The starting design was an antibody Fv, a heavy chain (HC) paired with a light chain (LC), placed against a mostly helical face of glutaredoxin from a Rickettsiales bacterium. All structures and binding effects described here were computed from models, not measured.

Target: MKKISIFTSLICPYCTTAKKVLVEQGHDYREIIVDGDQNSKNIMIKKSGGRKTVPQIFIDDFHIGGCEDLINAVNTGFFDKKINEK

Starting design: VH: EVKLVESGGGLGQPGGSLRLSCATSGFTLRKYAMNWARQPPGKALEWLGFIMGLANTETTEYSASVKGRFTISRDNSQGILYLQMNTLRAEDSATYYCARLYGYKLDYWGQGTSVTVSS VL: DVLMTQTPLSLPVSLGDQASISCRFSQSLLYSYVNNYLEWYLQKSGQSPKLLIYKASNRASGVPDRFSGSGSGTDFTLKISRVEAEDLGVYYCFQKYNLVYTFGGGTKLEIK

Backbone model:
């Protein structure tokens, strides 16, 4: 089963929206809060190919992107394809 | 107001090429997945393909009937969506529509442009 | 390509009748999440298609409540509780699961 990760900050409206989208689609996710955690922020930057902003959403190691990318992926069926691929 | 206008239709020859355009206004093209569909005279609608929006703007998907022959692209700065139709066949004769995808739905459609491929 | 069967091909009615249109998938394993990506469109003569229902059961903005969508998995239904003249045209189910989208074969709603 593929795992969803989201990197966030505590005060982040786009992060709140992205988490709401995941819950509305019936998905569990692991939240990684980067505030005060430079190691987690560095991991986010490395895994996203240099993205320094939150949120960043992943399916295992596949980078979906930020909030707008997540919404587009859900609306087109791309997200469900990726989560259900072998 | 959202508006989509197809153009570039006309007469084509088997094995030849045509390029269709879809002029968009009233929204920021790069933010939306855009689709092409067609309808042969008196027949059902057929979805042809789409191009993803935002960070996935280069990602495309195609129906089996046109994959390898048709290419969807866009010019986000001019707000124009394109359908490049190569290796034309008589069965490609149809009215061609562009449509915007938002919130699980093809919410706006153009009026269509007619393509006829001589047999 | 995904195979969908839309029935009937033609549906003659009198105004005020209830109408029912069916859309079925032939391969259930490919359609585990199809409810999220099943839509209904109406195409009136000489016009481009217009959305009626999305996510199997949600009415699009401005669509009268006499239209309802139902179903899940492989079997979906569009119902019109009281057909009006403006409802005449060709209805299509449409699916977007697995990124290769497909229209059904269409159902012509017409006066008998």
């Amino acid at each position: 089963m593929k795992k969803i990760s989201i990197f966030t900050s505590l005060i982040c409206p786009y992060c709140t929206t992205a988490k709401k989208v995941l819950v509305e689609q019936g998905h569990d996710y692991r939240e990684i809060i980067v505030d005060g955690d430079q190691n987690s922020k560095n991991i986010m930057i490395k895994k996203s190919g240099g993205r320094k902003t939150v949120p960043q959403i992943f399916i295992d190691d596949f980078h979906i992107g930020g909030c707008e990318d997540l919404i587009n992926a859900v609306n087109t069926g791309f997200f469900d394809k990726k989560i259900n691929e072998k | 107001e959202v508006k989509l206008v197809e153009s570039g239709g006309g007469l084509g020859q088997p094995g030849g090429s045509l390029r269709l355009s879809c002029a968009t206004s009233g929204f920021t093209l790069r933010k939306y997945a855009m689709n092409w569909a067609r309808q042969p005279p008196g027949k059902a609608l057929e979805w042809l393909g789409f191009i993803m929006g935002l960070a996935n703007t280069e990602t495309t998907e195609y129906s089996a009937s046109v994959k390898g022959r048709f290419t969807i692209s866009r010019d986000n700065s001019q707000g124009i969506l394109y359908l490049q139709m190569n290796t034309l066949r008589a069965e490609d004769s149809a009215t061609y529509y562009c449509a915007r995808l938002y919130g699980y739905k093809l919410d706006y459609w153009g009026q269509g442009t007619s393509v006829t491929v001589s047999s | 390509d995904v195979l969908m069967t839309q029935t009937p091909l033609s549906l003659p009615v009198s105004l005020g009748d209830q109408a029912s249109i069916s859309c079925r998938f032939s391969q259930s394993l490919l359609y585990s999440y199809v409810n999220n990506y099943l839509e209904w469109y109406l195409q009136k003569s000489g016009q481009s298609p217009k959305l009626l229902i999305y996510k199997a059961s949600n009415r699009a903005s401005g669509v009268p409540d006499r239209f309802s969508g139902s179903g899940s998995g492989t079997d979906f239904t569009l119902k019109i509780s009281r057909v009006e003249a403006e409802d005449l045209g060709v209805y299509y189910c449409f699916q977007k699961y697995n990124l290769v989208y497909t229209f059904g074969g269409g159902t012509k709603l017409e006066i008998k």

Numbering is sequential along each chain, and residues without an HC or LC label belong to the target. CDR-H2 lay along the helix running from E68 to T76, while CDR-H3 met its far end. CDR-L1 and CDR-L3 covered that end, the turn at G77 and the helix beyond.

Round 1 tried HC L54T/HC Y104L/LC Y101R. HC L54 had rested against E68, HC Y104 had hydrogen-bonded to Q25 and lain against V74 and N75, and LC Y101 had hydrogen-bonded to the T76 backbone. Predicted affinity was lower, and the variant could not be placed reliably. Leucine cannot reproduce the bond to Q25, though any of the replacements could have been responsible.

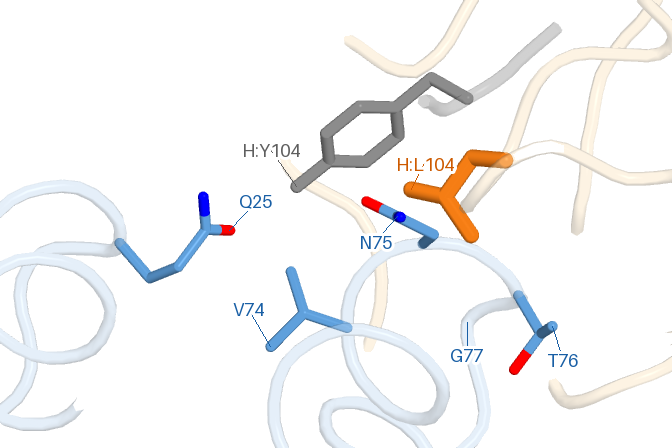
HC Y104L, overlaid on the earlier pose, near Q25, V74 and N75, with the old side chain gray, the new one orange and target residues blue. Here and below, any dashes link polar atoms that lie close in one sampled model; a bond that most other predictions lack is treated as absent in the text.

Round 2 combined HC G103K/LC Y33L/LC L99D. HC G103 had only grazed N75, and LC Y33 D80, whereas LC L99 had nestled against G77, F78 and K81. The set was predicted to impair binding and gave no dependable pose. One possible cost was putting a charged aspartate, which prefers water, against the F78 ring.

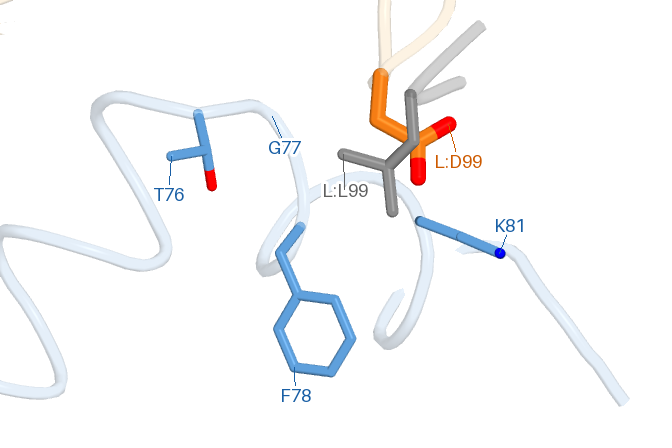
LC L99D beside G77, F78 and K81.

In round 3, HC L54H alone replaced the CDR-H2 leucine touching E68. Predicted affinity was essentially unchanged. The histidine lay against D69 and hydrogen-bonded to it, but HC A55 lost its backbone bond to D69 and HC M52 its contact with T76. Gains and losses probably cancelled, and the starting design was kept.

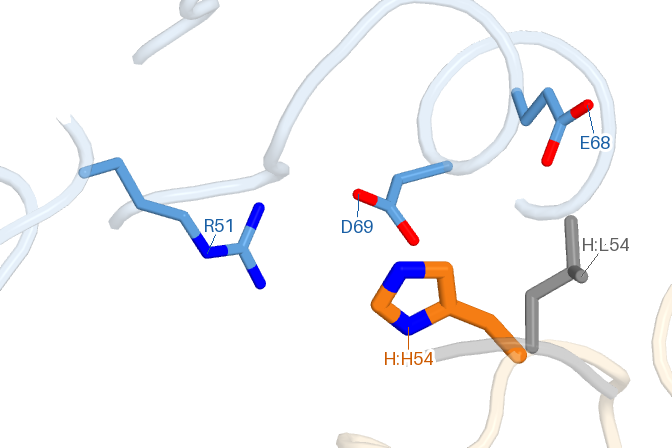
HC L54H near R51, E68 and D69.

Round 4 tested LC L99H, changing only the CDR-L3 leucine that met G77, F78 and K81. This was predicted to impair binding, and the binder's placement became uncertain. Histidine, like aspartate, is more polar than leucine, which suggested that this patch preferred a nonpolar partner.

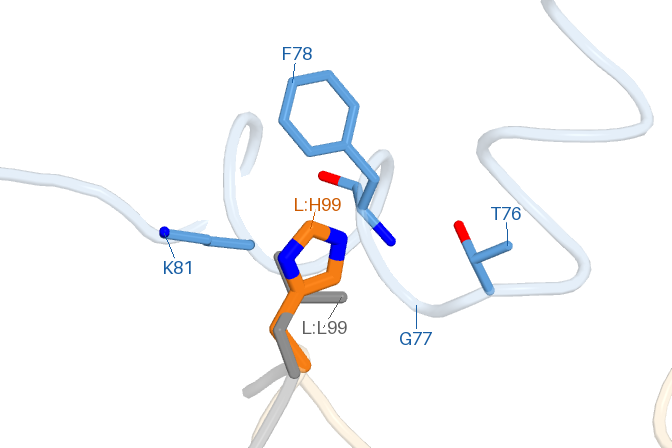
LC L99H beside G77, F78 and K81.

Round 5 introduced HC L54H/HC A55W/LC Y37T. HC L54 had touched E68, and the HC A55 backbone had bonded to D69. LC Y37, in CDR-L1, had hydrogen-bonded to the V74 backbone and to D80 while lying against G77 and D80. Predicted affinity was lower, with no trustworthy pose. Since the histidine had been neutral alone, suspicion fell on the bulky tryptophan, the loss of the tyrosine, or both.

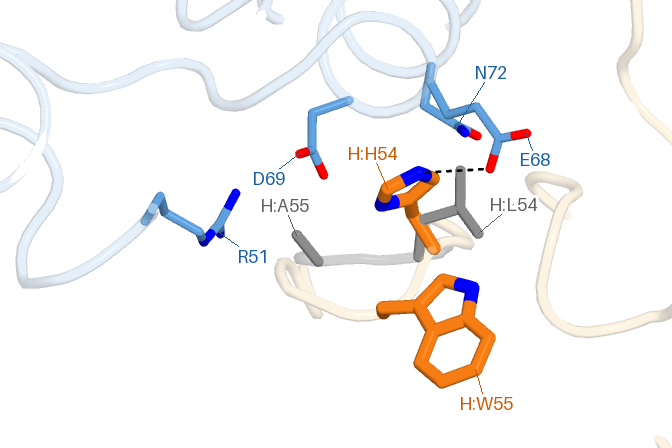
HC L54H/HC A55W near R51, E68, D69 and N72.

Round 6 made the replacement LC Y101L, at the CDR-L3 tyrosine bonded to the T76 backbone. It was predicted to impair binding and left the pose unresolved. A leucine side chain cannot donate a hydrogen bond, so the loss of that link was a likely cause.

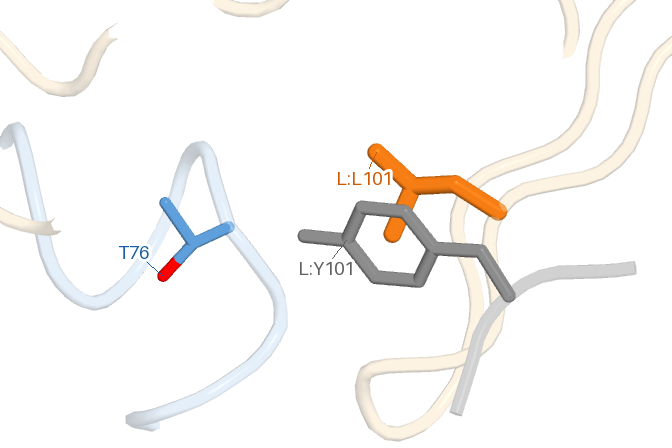
LC Y101L next to T76.

LC Y37S, in round 7, replaced the tyrosine spanning V74, G77 and D80. The result was lower predicted affinity and no reliable placement. Serine keeps a hydroxyl but holds it close to the main chain, so the ring's reach and surface probably mattered too.

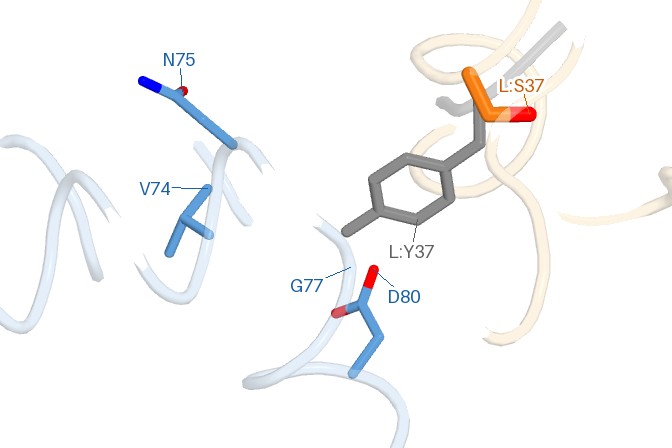
LC Y37S near V74, G77 and D80.

Round 8 tried LC K96R, at a CDR-L3 lysine that had only brushed N75 and T76. Predicted affinity was higher. The arginine hydrogen-bonded to the N75 backbone, although HC Y104 lost its contact with N75. Backbone carbonyls at the C-terminal end of a helix often lack partners, and arginine's long, positive side chain plausibly reached one better than lysine had. This became the best design so far.

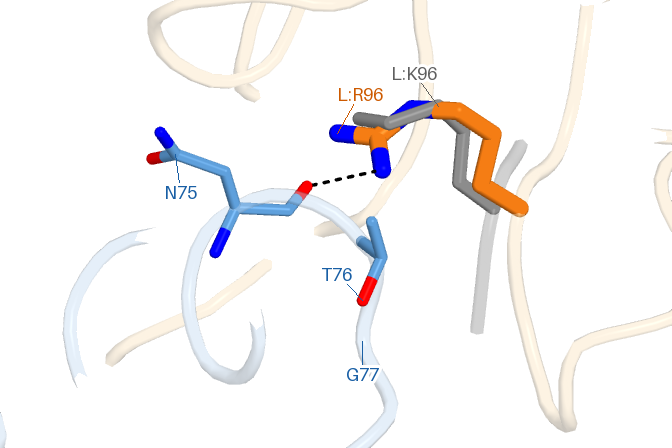
LC K96R near N75, T76 and G77.

Round 9 applied HC L54G/LC R96Y/LC Y101R to that design. HC L54 had been touching E68 and N72, while LC R96 and LC Y101 had bonded to the backbones of N75 and T76, respectively. Together these were predicted to impair binding. The glycine only skimmed D69 and N72, and the new tyrosine T76 and G77, but LC R101 kept the T76 bond. LC Y37 lost its V74 bond and its packing against G77 and D80. The losses around the helix end seemed to outweigh a new salt bridge from HC R30 to E68 and a contact between HC F50 and T76.

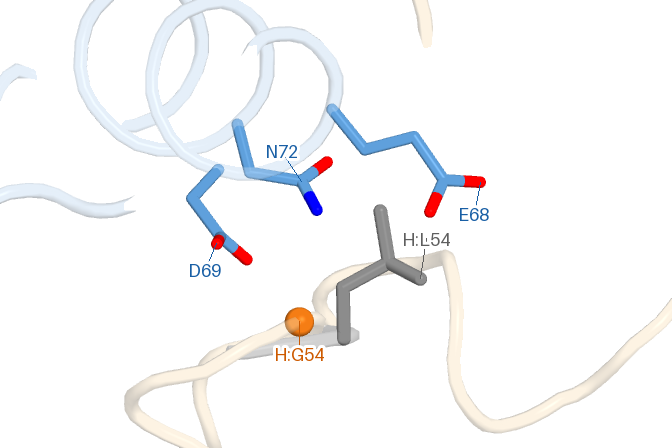
HC L54G near E68, D69 and N72.

In round 10, LC R96Q alone replaced the arginine bonded to the N75 backbone. Predicted affinity was far lower, and no convincing pose emerged. Glutamine can donate hydrogen bonds but is shorter and uncharged, suggesting that reach, positive charge or both mattered here.

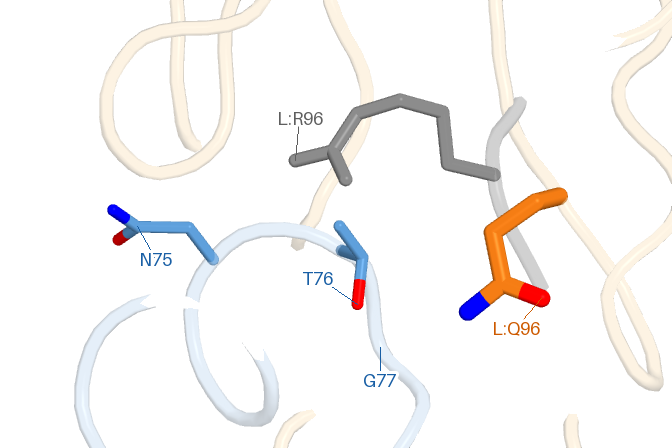
LC R96Q, overlaid on the earlier pose, near N75, T76 and G77.

Round 11 brought in HC M52I/HC A55V/LC Y31D. HC M52 had lain against T76 and F78, the HC A55 backbone had bonded to D69, and LC Y31 had touched D80 and N84. Predicted affinity stayed about level. The isoleucine met N72 and T76, the valine kept the D69 bond and added contact with H63, and HC L54 reached F78, while the aspartate made no lasting contact. Extra heavy-chain packing may have offset the lost tyrosine. None of these replacements was retained from this round.

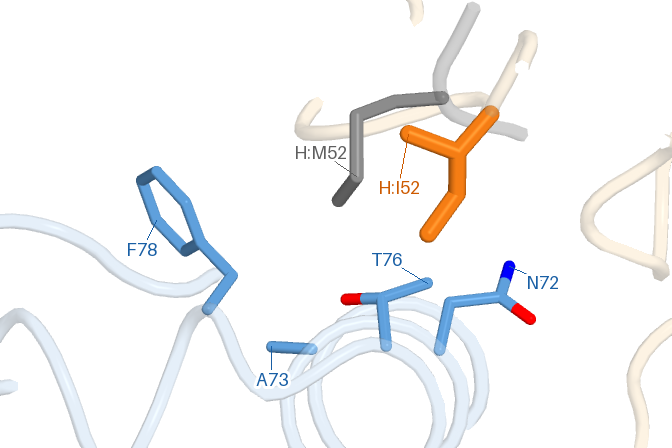
HC M52I among N72, A73, T76 and F78.

Round 12 tested HC Y32R/HC A33M/LC Y37R. In CDR-H1, HC Y32 had grazed N72, and HC A33 both N72 and T76, while LC Y37 had bridged V74, G77 and D80. The combination was predicted to impair binding severely, and its pose could not be determined. Arginine might have paired with D80 but may have been a poor substitute for the tyrosine ring. The CDR-H1 replacements could also have crowded the helix.

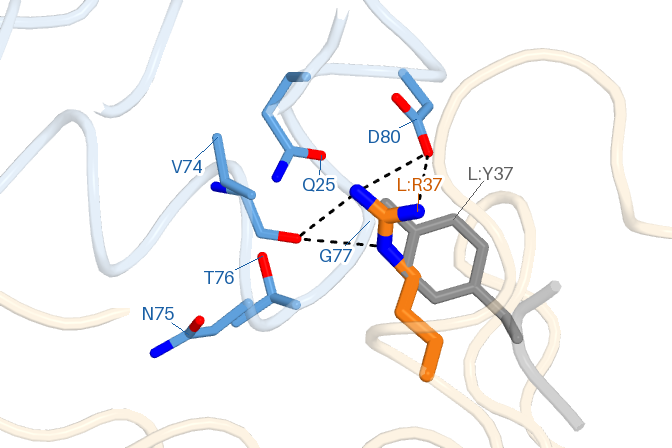
LC Y37R near V74, G77 and D80.

Round 13 combined HC L54S/HC A55G/LC Y33N. HC L54 had rested against E68 and N72, the HC A55 backbone had bonded to D69, and LC Y33 had no persistent contact in this design. These were predicted to improve binding. The new residues made only glancing contacts: serine with D69, glycine with R51 and D69, and asparagine with D80. Elsewhere, HC R30 formed a salt bridge with E68 and the HC A33 backbone bonded to N72. A smaller, more flexible CDR-H2 tip may have let CDR-H1 settle against the helix, though no replacement could be credited individually. The variant became the best design so far.

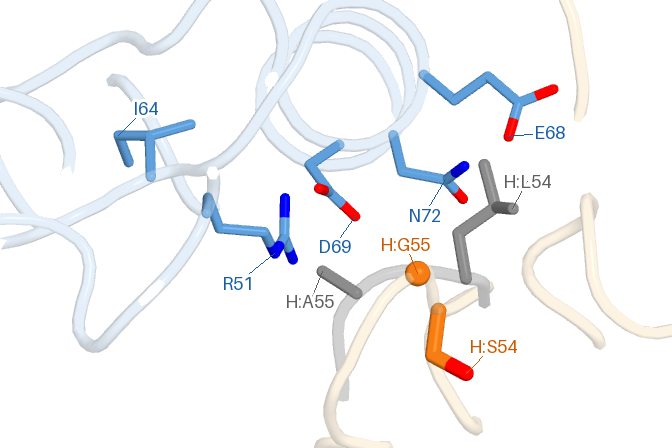
HC L54S/HC A55G near R51, E68, D69 and N72.

Round 14 made the replacements HC G53I/HC L101M/LC Y97K. HC G53 had brushed N72, HC L101 in CDR-H3 had lain against T76, and LC Y97 had no steady partner. Predicted affinity was much lower. The methionine touched N75 and T76, the isoleucine grazed R51 and D69, and the lysine stayed unengaged. HC M52 reached A73, and the HC G55 backbone bonded to R51 and I64. However, both new CDR-H1 interactions disappeared, along with LC Y37's packing against D80. A branched side chain in place of glycine may have reshaped CDR-H2, but the contacts did not fully explain so large a drop.

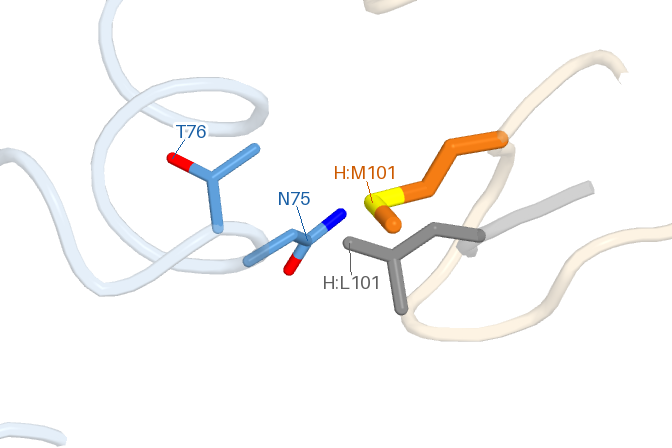
HC L101M beside N75 and T76.

Round 15 paired HC M52I/HC K105R. HC M52 had been touching N72, T76 and F78, while HC K105 in CDR-H3 had no regular contact. Predicted affinity was higher, and both replacements were kept. The pose shifted: the isoleucine sat against N72, A73 and F78, and the arginine remained unengaged. The HC S54 backbone and HC T57 bonded to R51, and HC N56 to the S48 backbone, while HC A33 lost its N72 bond and LC Y37 its packing against D80. Isoleucine may have seated the loop better, but it had also appeared in the neutral round 11, and an indirect effect of the arginine remained possible.

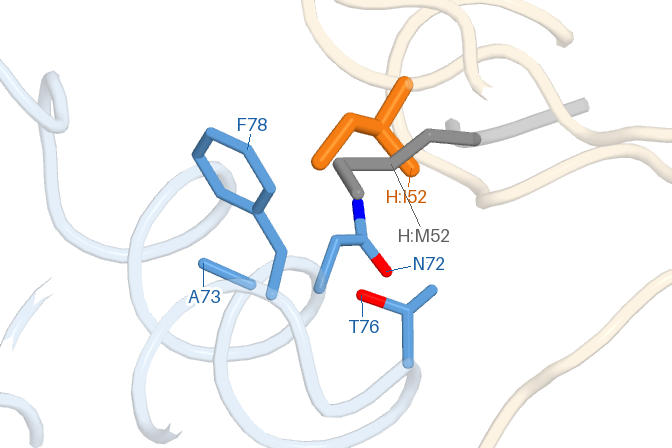
HC M52I among N72, A73, T76 and F78.

That variant was the best overall, carrying HC M52I/HC L54S/HC A55G/HC K105R/LC Y33N/LC K96R. Its predicted affinity was far higher than that of the starting design, with moderate confidence in the modelled interface.

Final design: VH: EVKLVESGGGLGQPGGSLRLSCATSGFTLRKYAMNWARQPPGKALEWLGFIIGSGNTETTEYSASVKGRFTISRDNSQGILYLQMNTLRAEDSATYYCARLYGYRLDYWGQGTSVTVSS VL: DVLMTQTPLSLPVSLGDQASISCRFSQSLLYSNVNNYLEWYLQKSGQSPKLLIYKASNRASGVPDRFSGSGSGTDFTLKISRVEAEDLGVYYCFQRYNLVYTFGGGTKLEIK

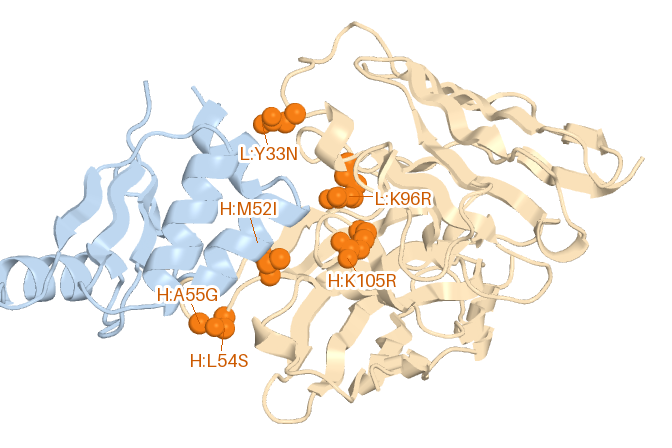
The whole final complex, with the target pale blue, the binder pale orange and side chains differing from the start as orange spheres.

For this target, the predictions favored long hydrogen-bond donors facing the backbone from V74 to T76: tyrosine at LC 37, which also reached D80, arginine at LC 96 and tyrosine at LC 101. They also favored leucine at LC 99 against G77, F78 and K81. These preferences had support from single replacements.

Less directly, the predictions favored isoleucine at HC 52 against A73 and F78, and small residues from HC 53 to 55, with polar HC N56 and HC T57 meeting R51. The final model also placed HC L101 against N75 and T76, bonded HC Y104 to Q25 and paired positive HC K31 with E68. The replacements to avoid were those that shortened the light-chain donors, removed the charge at LC 96 or made LC 99 polar, and possibly those that put large side chains at HC 53 or 55.